A helical surface rich in glutamate poses a chemical problem: a binder has to cover its nonpolar patches without burying the nearby charges unpaired. Here that surface belongs to the chloroplast Calvin cycle protein CP12-3 of Arabidopsis thaliana, and the binder is an antibody Fv.

Target: LMMVTKATAKYMGTKMREEKLSEMIEEKVKEATEVCEAEEMSEECRVAWDEVEEVSQARADLRIKLKLLNQDPLESFCQENPETDECRIYED

Starting design: VH: QVQLVQSGAEVKKPGASVKVSCKAFGYAFIQFPMHWVRQAPGQGLEWVGWIKPDDGETNYAQKFQGRVTMTRDTSISTAYMELSRLRSDDTAVYYCARFIKQIGMLDIWGQGTMVTVSS VL: DIQMTQSPSSVSASVGDRVTIACRASESTDSEVNWYQQRPGKAPQLLIYATDILQSGVPSRFSGSGSGTDFTLTINSLQPEDFATYYCQQYYNGRSTFGGGTKLEIK

Predicted structure:
Amino acid sequence: LMMVTKATAKYMGTKMREEKLSEMIEEKVKEATEVCEAEEMSEECRVAWDEVEEVSQARADLRIKLKLLNQDPLESFCQENPETDECRIYED
Amino acid sequence: QVQLVQSGAEVKKPGASVKVSCKAFGYAFIQFPMHWVRQAPGQGLEWVGWIKPDDGETNYAQKFQGRVTMTRDTSISTAYMELSRLRSDDTAVYYCARFIKQIGMLDIWGQGTMVTVSS
Amino acid sequence: DIQMTQSPSSVSASVGDRVTIACRASESTDSEVNWYQQRPGKAPQLLIYATDILQSGVPSRFSGSGSGTDFTLTINSLQPEDFATYYCQQYYNGRSTFGGGTKLEIK
């Protein structure tokens, strides 16, 4: 009897992080838009858009990682068959 | 209110030049590049180039290199596009649009300026 | 230089229909794609940015997706105000490139 691997949990967690980053981009764009319209202070406007760029880059990096993970047959299988034993999270 | 207001329609003869203006309202003009995009009647959108208002740096589509000049006057928050040696196929609506570099998008567009070049 | 190819060039549809518009980049740049709506006689307006994020005020019946070279815009339950021309756009290597446009007409 062998130890449970962590591969399945890692693959599934990456997808949720991508979705959270997408929500953050939308939130940060709304915030930056309001700061740059309601207050024409150039420093606060610049900082707000810098935050958009940081989150956008983080999502882009994660999407590249997801693309590589989707070339993994286990990850592709688990996206289509999340209920199977090899795709389940085995913790505690 | 954030908006871009462009100069009025122009009618020109082949060989002339045209200068279109685009005045920005409601945002820090110097913070965002301005793109110019044209649209010939019944046709799609064609990128002409951009200008960065802070230092005046420009980048033009190869098709327009040598015939287009983009400038700005930061004191009145206004960008300009001048196209020289006009031809009949330069007949188009010319738009300015604010560029958000962090996304690569054009989020606010001017109303457009019709330039007609008639032989 | 990136070319953006849109298909179809035009589509005729009825209110309530689902319409899908495709945009293909000539090479993969890892860049996001933006979508614009242009109603007759009007300037284009930003519709979707960063491939799949709706601009403020855009109804949820619009959605975007894609990666690499293949991107789509989908309109669910078409409304009368959606009859317009749609453009995809990408900014890469200092240049903006637009697709050729897709004209959506009422059947």
């Amino acid at each position: 009897l062998m130890m449970v691997t962590k591969a399945t949990a890692k693959y599934m967690g990456t997808k949720m992080r991508e979705e959270k980053l997408s929500e953050m981009i939308e939130e940060k764009v709304k915030e930056a838009t309001e700061v740059c319209e309601a207050e024409e202070m150039s420093e606060e406007c610049r900082v707000a858009w810098d935050e958009v760029e940081e989150v956008s880059q983080a999502r882009a990096d994660l999407r590249i990682k997801l693309k590589l993970l989707n070339q993994d047959p286990l990850e592709s299988f688990c996206q289509e068959n999340p209920e199977t034993d090899e795709c389940r999270i085995y913790e505690d | 209110q954030v908006q871009l207001v462009q100069s009025g329609a122009e009618v020109k003869k082949p060989g002339a030049s045209v200068k279109v203006s685009c005045k920005a309202f409601g945002y820090a003009f110097i913070q965002f590049p301005m793109h110019w995009v044209r649209q010939a009647p019944g046709q799609g959108l064609e990128w002409v180039g951009w200008i960065k208002p802070d230092d005046g740096e420009t980048n033009y589509a190869q098709k327009f290199q040598g015939r287009v000049t983009m400038t700005r006057d930061t004191s009145i928050s206004t960008a300009y596009m001048e196209l020289s040696r006009l031809r009949s196929d330069d007949t188009a609506v010319y738009y300015c649009a604010r560029f958000i570099k962090q996304i690569g998008m054009l989020d606010i567009w001017g109303q457009g300026t019709m330039v007609t070049v008639s032989s | 230089d990136i070319q953006m190819t849109q298909s179809p060039s035009s589509v005729s549809a009825s209110v309530g229909d689902r319409v899908t518009i495709a945009c293909r980049a000539s090479e993969s740049t890892d860049s996001e794609v933006n979508w614009y709506q242009q109603r007759p006689g009007k300037a284009p307006q930003l519709l979707i940015y960063a491939t799949d994020i709706l601009q403020s005020g855009v109804p949820s019946r619009f959605s975007g997706s894609g990666s690499g070279t293949d991107f789509t815009l989908t309109i669910n339950s078409l409304q009368p105000e959606d009859f317009a021309t749609y453009y995809c756009q990408q900014y890469y290597n200092g240049r903006s490139t637009f697709g050729g446009g897709t004209k959506l007409e009422i059947k």

All structures and outcomes are model predictions, so experiments might show something different. Numbering is sequential along each chain. Binder residues are marked heavy or light, and all others are the target's. Each round is compared with the working design, and its mutations are kept only where stated.

## Round 1

Q: Heavy Q31 touches S42, while light S31 has no steady contact. What follows from heavy Q to S and light S to A, each at position 31?

A: Both are predicted to be tolerated. The serine touches M41 instead, perhaps an even trade.

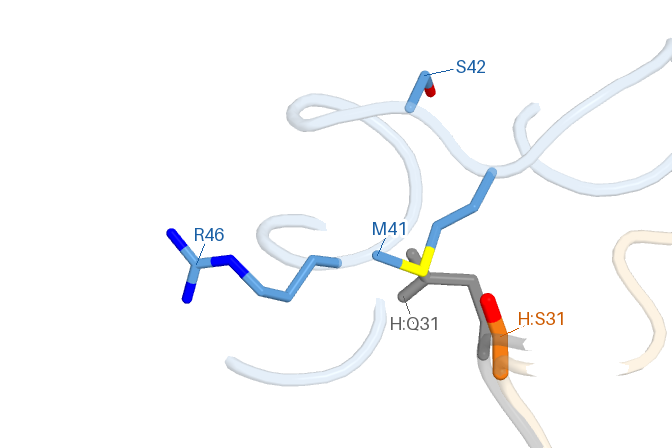
Heavy Q to S at position 31 is shown with M41 and S42 (old side chain gray, new orange, target blue). Dashes in these pictures mark polar contacts in a single prediction; the text goes by what most predictions agree on, which may be fewer bonds.

## Round 2

Q: Heavy G26 grazes C36 and E37, and heavy I103 meets V52. How do G to Y at position 26 and I to F at position 103 fare?

A: The design scores about the same. The tyrosine stays peripheral, and the phenylalanine adds I25, V29 and S56 without evident benefit.

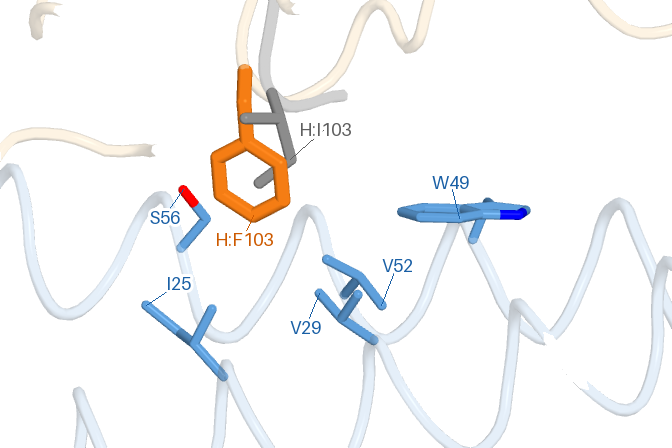
Heavy I to F at position 103 appears with I25, V29, V52 and S56.

## Round 3

Q: Light Y49 rests on V29, and light I53 on I25 and E26. What about Y to T at position 49 with I to D at position 53?

A: The modelled interface deteriorates sharply, and no reliable pose emerges. Lost nonpolar cover is a possible cause.

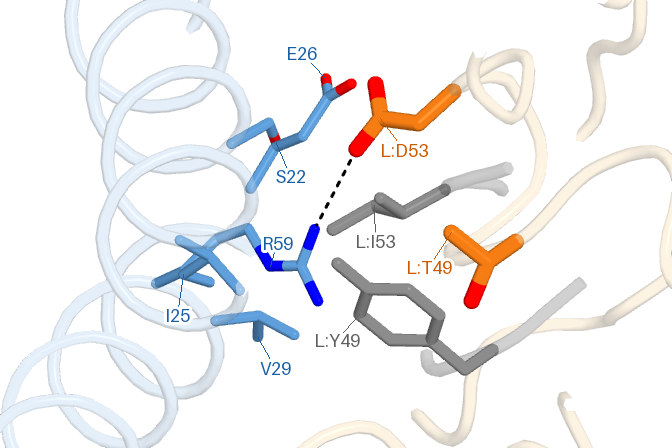
Light Y to T at position 49 and I to D at position 53 appear with I25, E26 and V29.

## Round 4

Q: Heavy Y27 grazes C36, and light I53 covers I25 and E26. What do Y to D at position 27 and I to N at position 53 do?

A: The predicted effect is strongly negative. The asparagine hydrogen-bonds to R59 and the S22 backbone, while the aspartate brushes E40. Lost packing or acid near acid could be responsible.

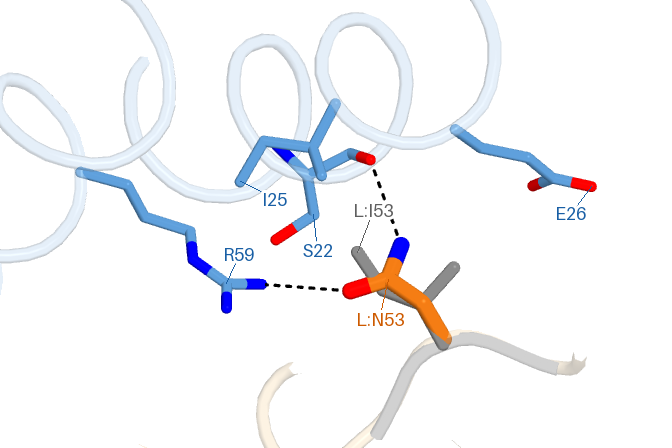
Light I to N at position 53 appears with S22, I25, E26 and R59.

## Round 5

Q: Heavy K101 has no steady partner, and heavy Q102 touches W49 and E53. What happens with K to P at position 101 and Q to P at position 102?

A: The modelled interface improves, and both mutations are kept. Both prolines lie against W49, with heavy P102 also reaching V52 and E53. Their rings may stiffen CDR-H3 while covering the tryptophan.

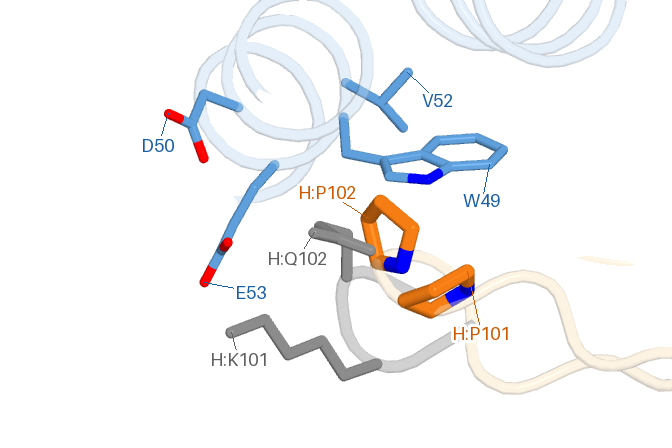
Heavy K to P at position 101 and Q to P at position 102 appear with W49, V52 and E53.

## Round 6

Q: Heavy Q31 now touches C36 and C45 and hydrogen-bonds to the E39 backbone. What does Q to A at position 31 do?

A: It is predicted to be damaging. Alanine retains only C36, suggesting that reach or hydrogen bonding matters here.

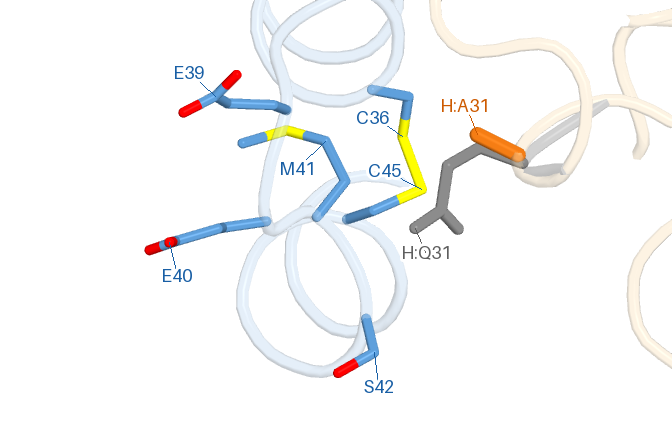
Heavy Q to A at position 31 appears with C36, E39 and C45.

## Round 7

Q: Heavy P102 covers W49, V52 and E53, while light V33 lacks steady contacts. How do P to Q at position 102 and V to A at position 33 fare?

A: A weaker binder is expected. Glutamine loses V52, a plausible cause, though the light mutation may contribute.

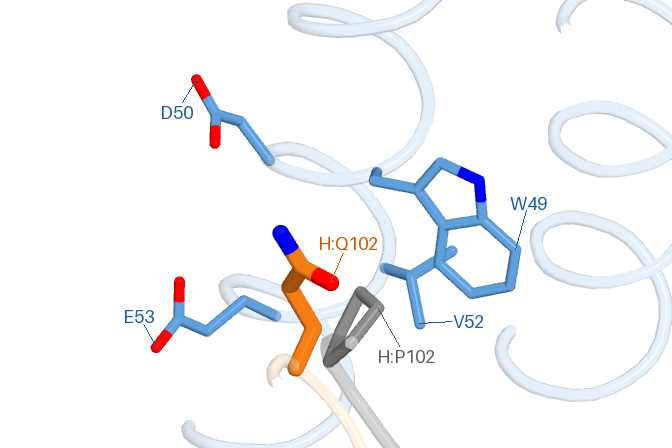
Heavy P to Q at position 102 appears with W49, V52 and E53.

## Round 8

Q: Heavy I30 brushes E40. What if I to T at position 30 accompanies the same heavy P to Q at position 102?

A: This scores below the working design. The pose shifts, threonine finds no steady partner, and glutamine again misses V52. Two setbacks sharing a mutation suggest the proline matters.

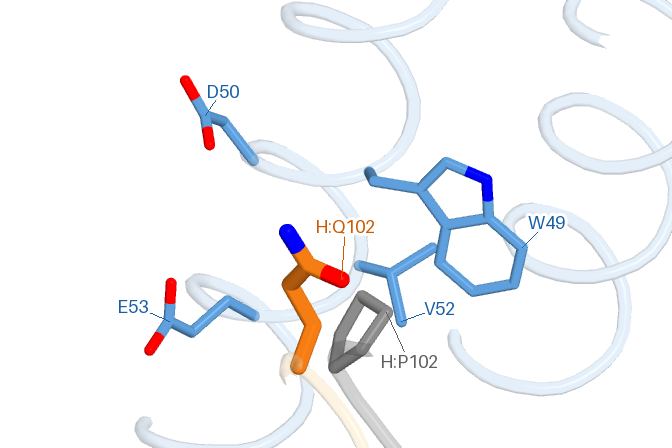
Heavy P to Q at position 102 is drawn with W49, V52 and E53.

## Round 9

Q: Heavy Q31 contacts C36, E39 and C45, and light Y49 covers V29. What about Q to Y at position 31 with Y to K at position 49?

A: The pair is predicted to be very damaging. The new tyrosine keeps the E39 backbone bond but the lysine leaves V29, pointing tentatively to the light mutation.

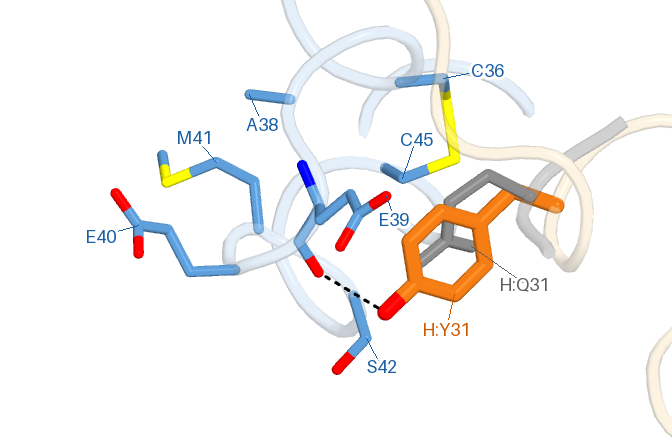
Heavy Q to Y at position 31 appears with E39, S42 and C45.

## Round 10

Q: Heavy Q31 contacts C36, E39 and C45, and heavy I103 touches V29 and V52. What follows Q to N at position 31 and I to M at position 103?

A: The predicted effect is slightly positive, and both are kept. Asparagine bonds to the backbones of C36 and E39, while flexible methionine trades V52 for I25. Either could supply the gain.

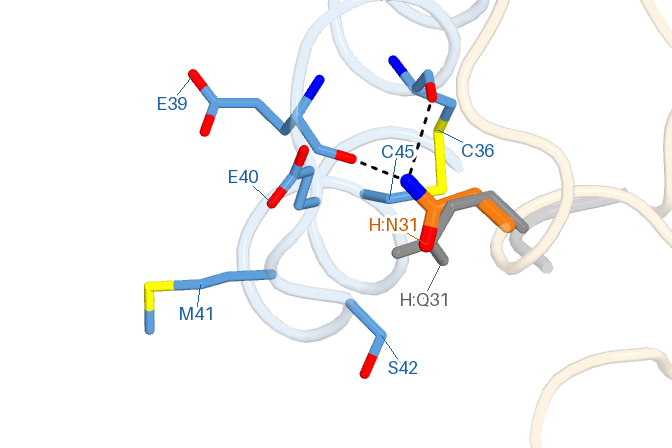
Heavy Q to N at position 31 appears with C36, E39 and C45.

## Round 11

Q: Heavy I30 grazes E40, and heavy P101 meets W49. What do I to T at position 30 and P to G at position 101 do?

A: The predicted effect is neutral. Neither new residue holds a contact, so this proline seems dispensable.

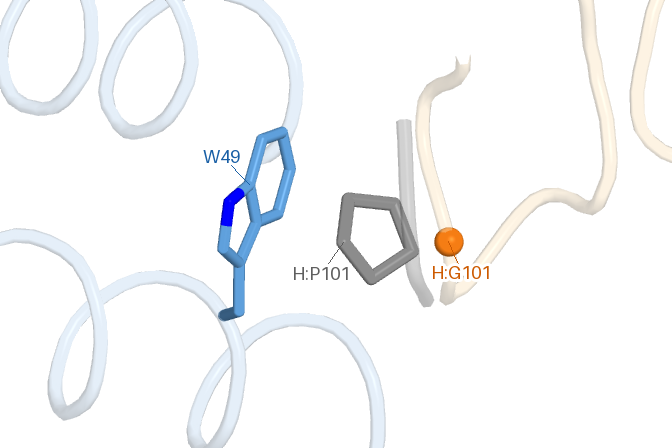
Heavy P to G at position 101 appears with W49.

## Round 12

Q: Light I53 covers I25 and E26, and light S56 brushes K30. How do I to Y at position 53 and S to Q at position 56 fare?

A: A much weaker binder is expected. Glutamine still only brushes K30. Tyrosine adds bonds to S22 and R59, but heavy M103 loses I25 and light Y49 loses V29, suggesting that its bulk displaces neighbours.

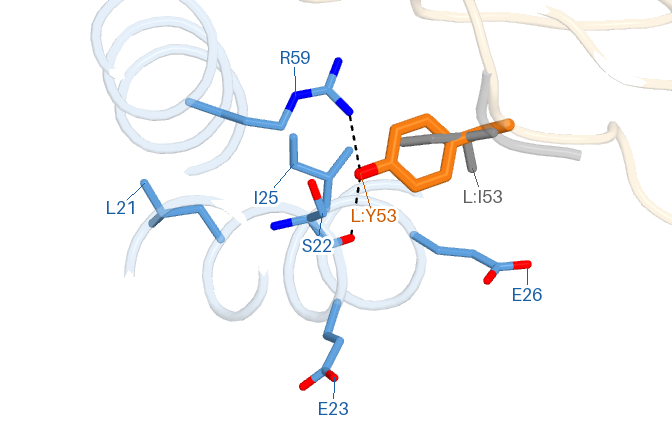
Light I to Y at position 53 appears with S22, I25, E26 and R59.

## Round 13

Q: Heavy Y27 touches E37, and light I53 covers I25 and E26. What about Y to K at position 27 with I to Q at position 53?

A: The design scores level with the working design. Lysine meets E39, and glutamine bonds to the S22 backbone. The contacts do not explain why this pair fares so differently from that of round 4.

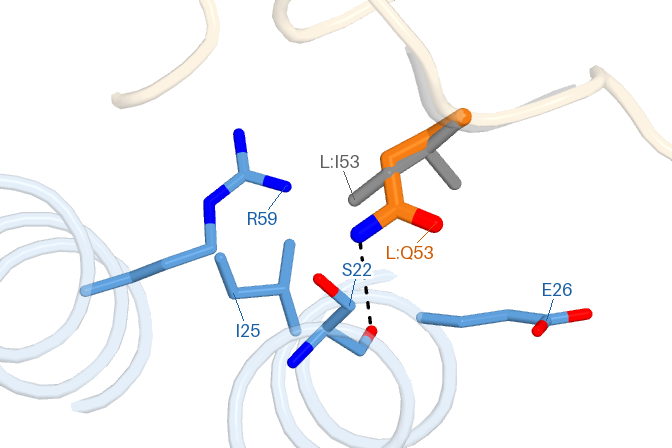
Light I to Q at position 53 appears with S22, I25 and E26.

## Round 14

Q: Heavy F32 lies against T33, C36, E37 and W49. What does F to T at position 32 do?

A: The modelled interface deteriorates greatly. Threonine merely grazes W49, probably being too small to bridge the two helices as the ring does.

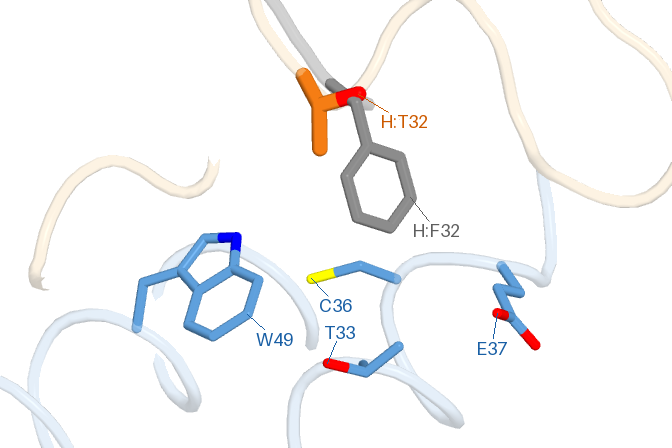
Heavy F to T at position 32 appears with T33, C36, E37 and W49.

## Round 15

Q: Heavy P101 touches W49. What follows P to L at position 101?

A: It is predicted to be tolerated. Leucine makes no steady contact, again suggesting a permissive position.

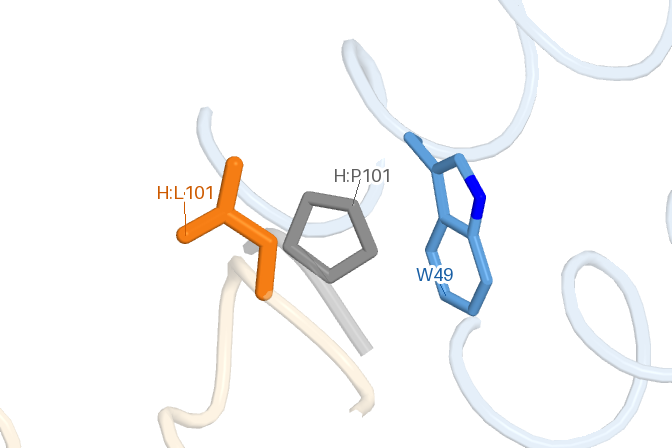
Heavy P to L at position 101 appears with W49.

## Round 16

Q: Heavy N31 bonds to the C36 and E39 backbones. How does N to R at position 31 fare?

A: It scores about the same. Arginine bonds to the E39 and E40 backbones, apparently an equivalent grip.

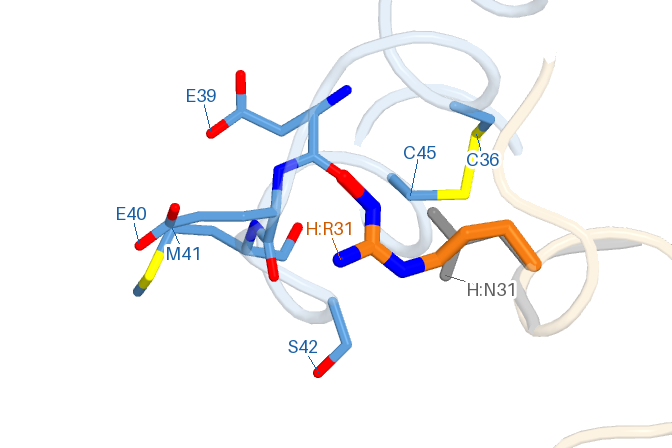
Heavy N to R at position 31 appears with C36, E39 and E40.

## Round 17

Q: The light A50 backbone bonds to R59, and light I53 covers I25 and E26. What do A to E at position 50 and I to D at position 53 do?

A: The design scores far below the working design. Both acids form salt bridges with R59, but the aspartate leaves I25 and sits near E26. Repulsion and lost packing probably outweigh the bridges.

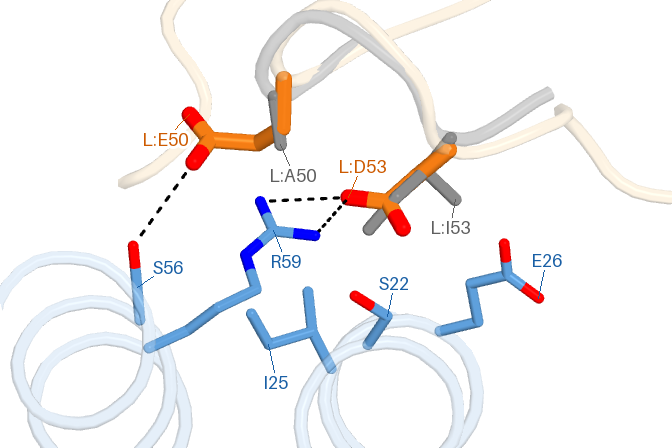
Light A to E at position 50 and I to D at position 53 appear with I25, E26 and R59.

## Round 18

Q: Light S56 grazes K30. What about S to Y at position 56?

A: Predicted binding hardly changes. Tyrosine finds no steady partner, likely lying outside the interface.

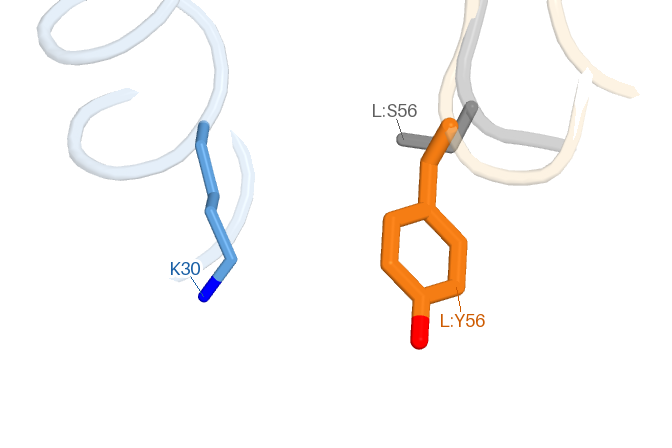
Light S to Y at position 56 appears with K30.

## Round 19

Q: Heavy N31 bonds to the C36 and E39 backbones and touches C45. What does N to H at position 31 do?

A: It is predicted to be slightly advantageous and is kept. Histidine bonds to S42 and the C36 and A38 backbones while touching E39 and C45. Its ring may help by combining hydrogen bonding with packing.

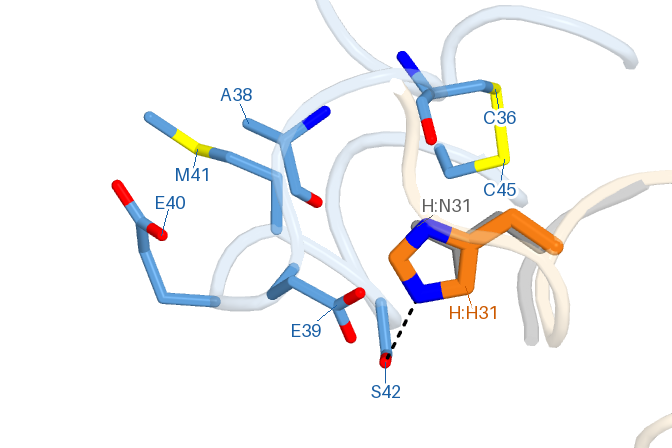
Heavy N to H at position 31 appears with C36, A38, S42 and C45.

## What the predictions favor

The best design carries heavy H31, P101, P102 and M103, and is expected to be a much stronger binder than the start.

Final design: VH: QVQLVQSGAEVKKPGASVKVSCKAFGYAFIHFPMHWVRQAPGQGLEWVGWIKPDDGETNYAQKFQGRVTMTRDTSISTAYMELSRLRSDDTAVYYCARFIPPMGMLDIWGQGTMVTVSS VL: DIQMTQSPSSVSASVGDRVTIACRASESTDSEVNWYQQRPGKAPQLLIYATDILQSGVPSRFSGSGSGTDFTLTINSLQPEDFATYYCQQYYNGRSTFGGGTKLEIK

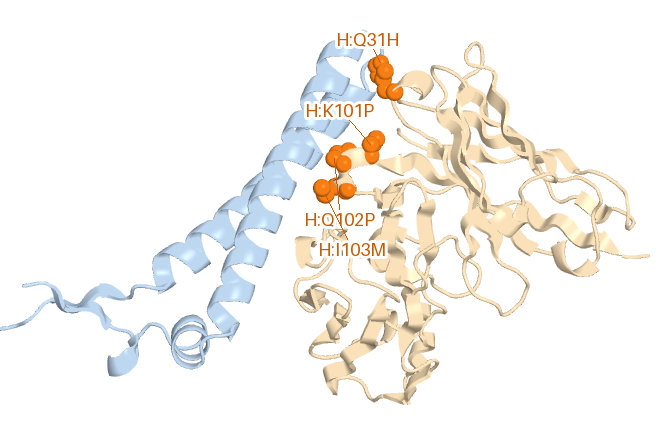
The final complex shows the target in pale blue, the binder in pale orange and the mutated side chains as orange spheres.

The predictions favor nonpolar cover around W49, with an aromatic ring at heavy 32 and proline at heavy 102. At heavy 31 they favor a side chain that hydrogen-bonds to the backbone around C36 to E40, with histidine narrowly ahead. Heavy M103, light Y49 and light I53 cover the I25 and V29 patch. Light E32 and light D52 pair with target arginines, though neither is varied, while heavy 101 and light 56 tolerate change.

The predictions argue against shrinking heavy F32 or placing alanine at heavy 31. On the less certain evidence of paired mutations, they also argue against replacing light Y49 or putting aspartate, asparagine or tyrosine at light 53, even when new polar bonds form.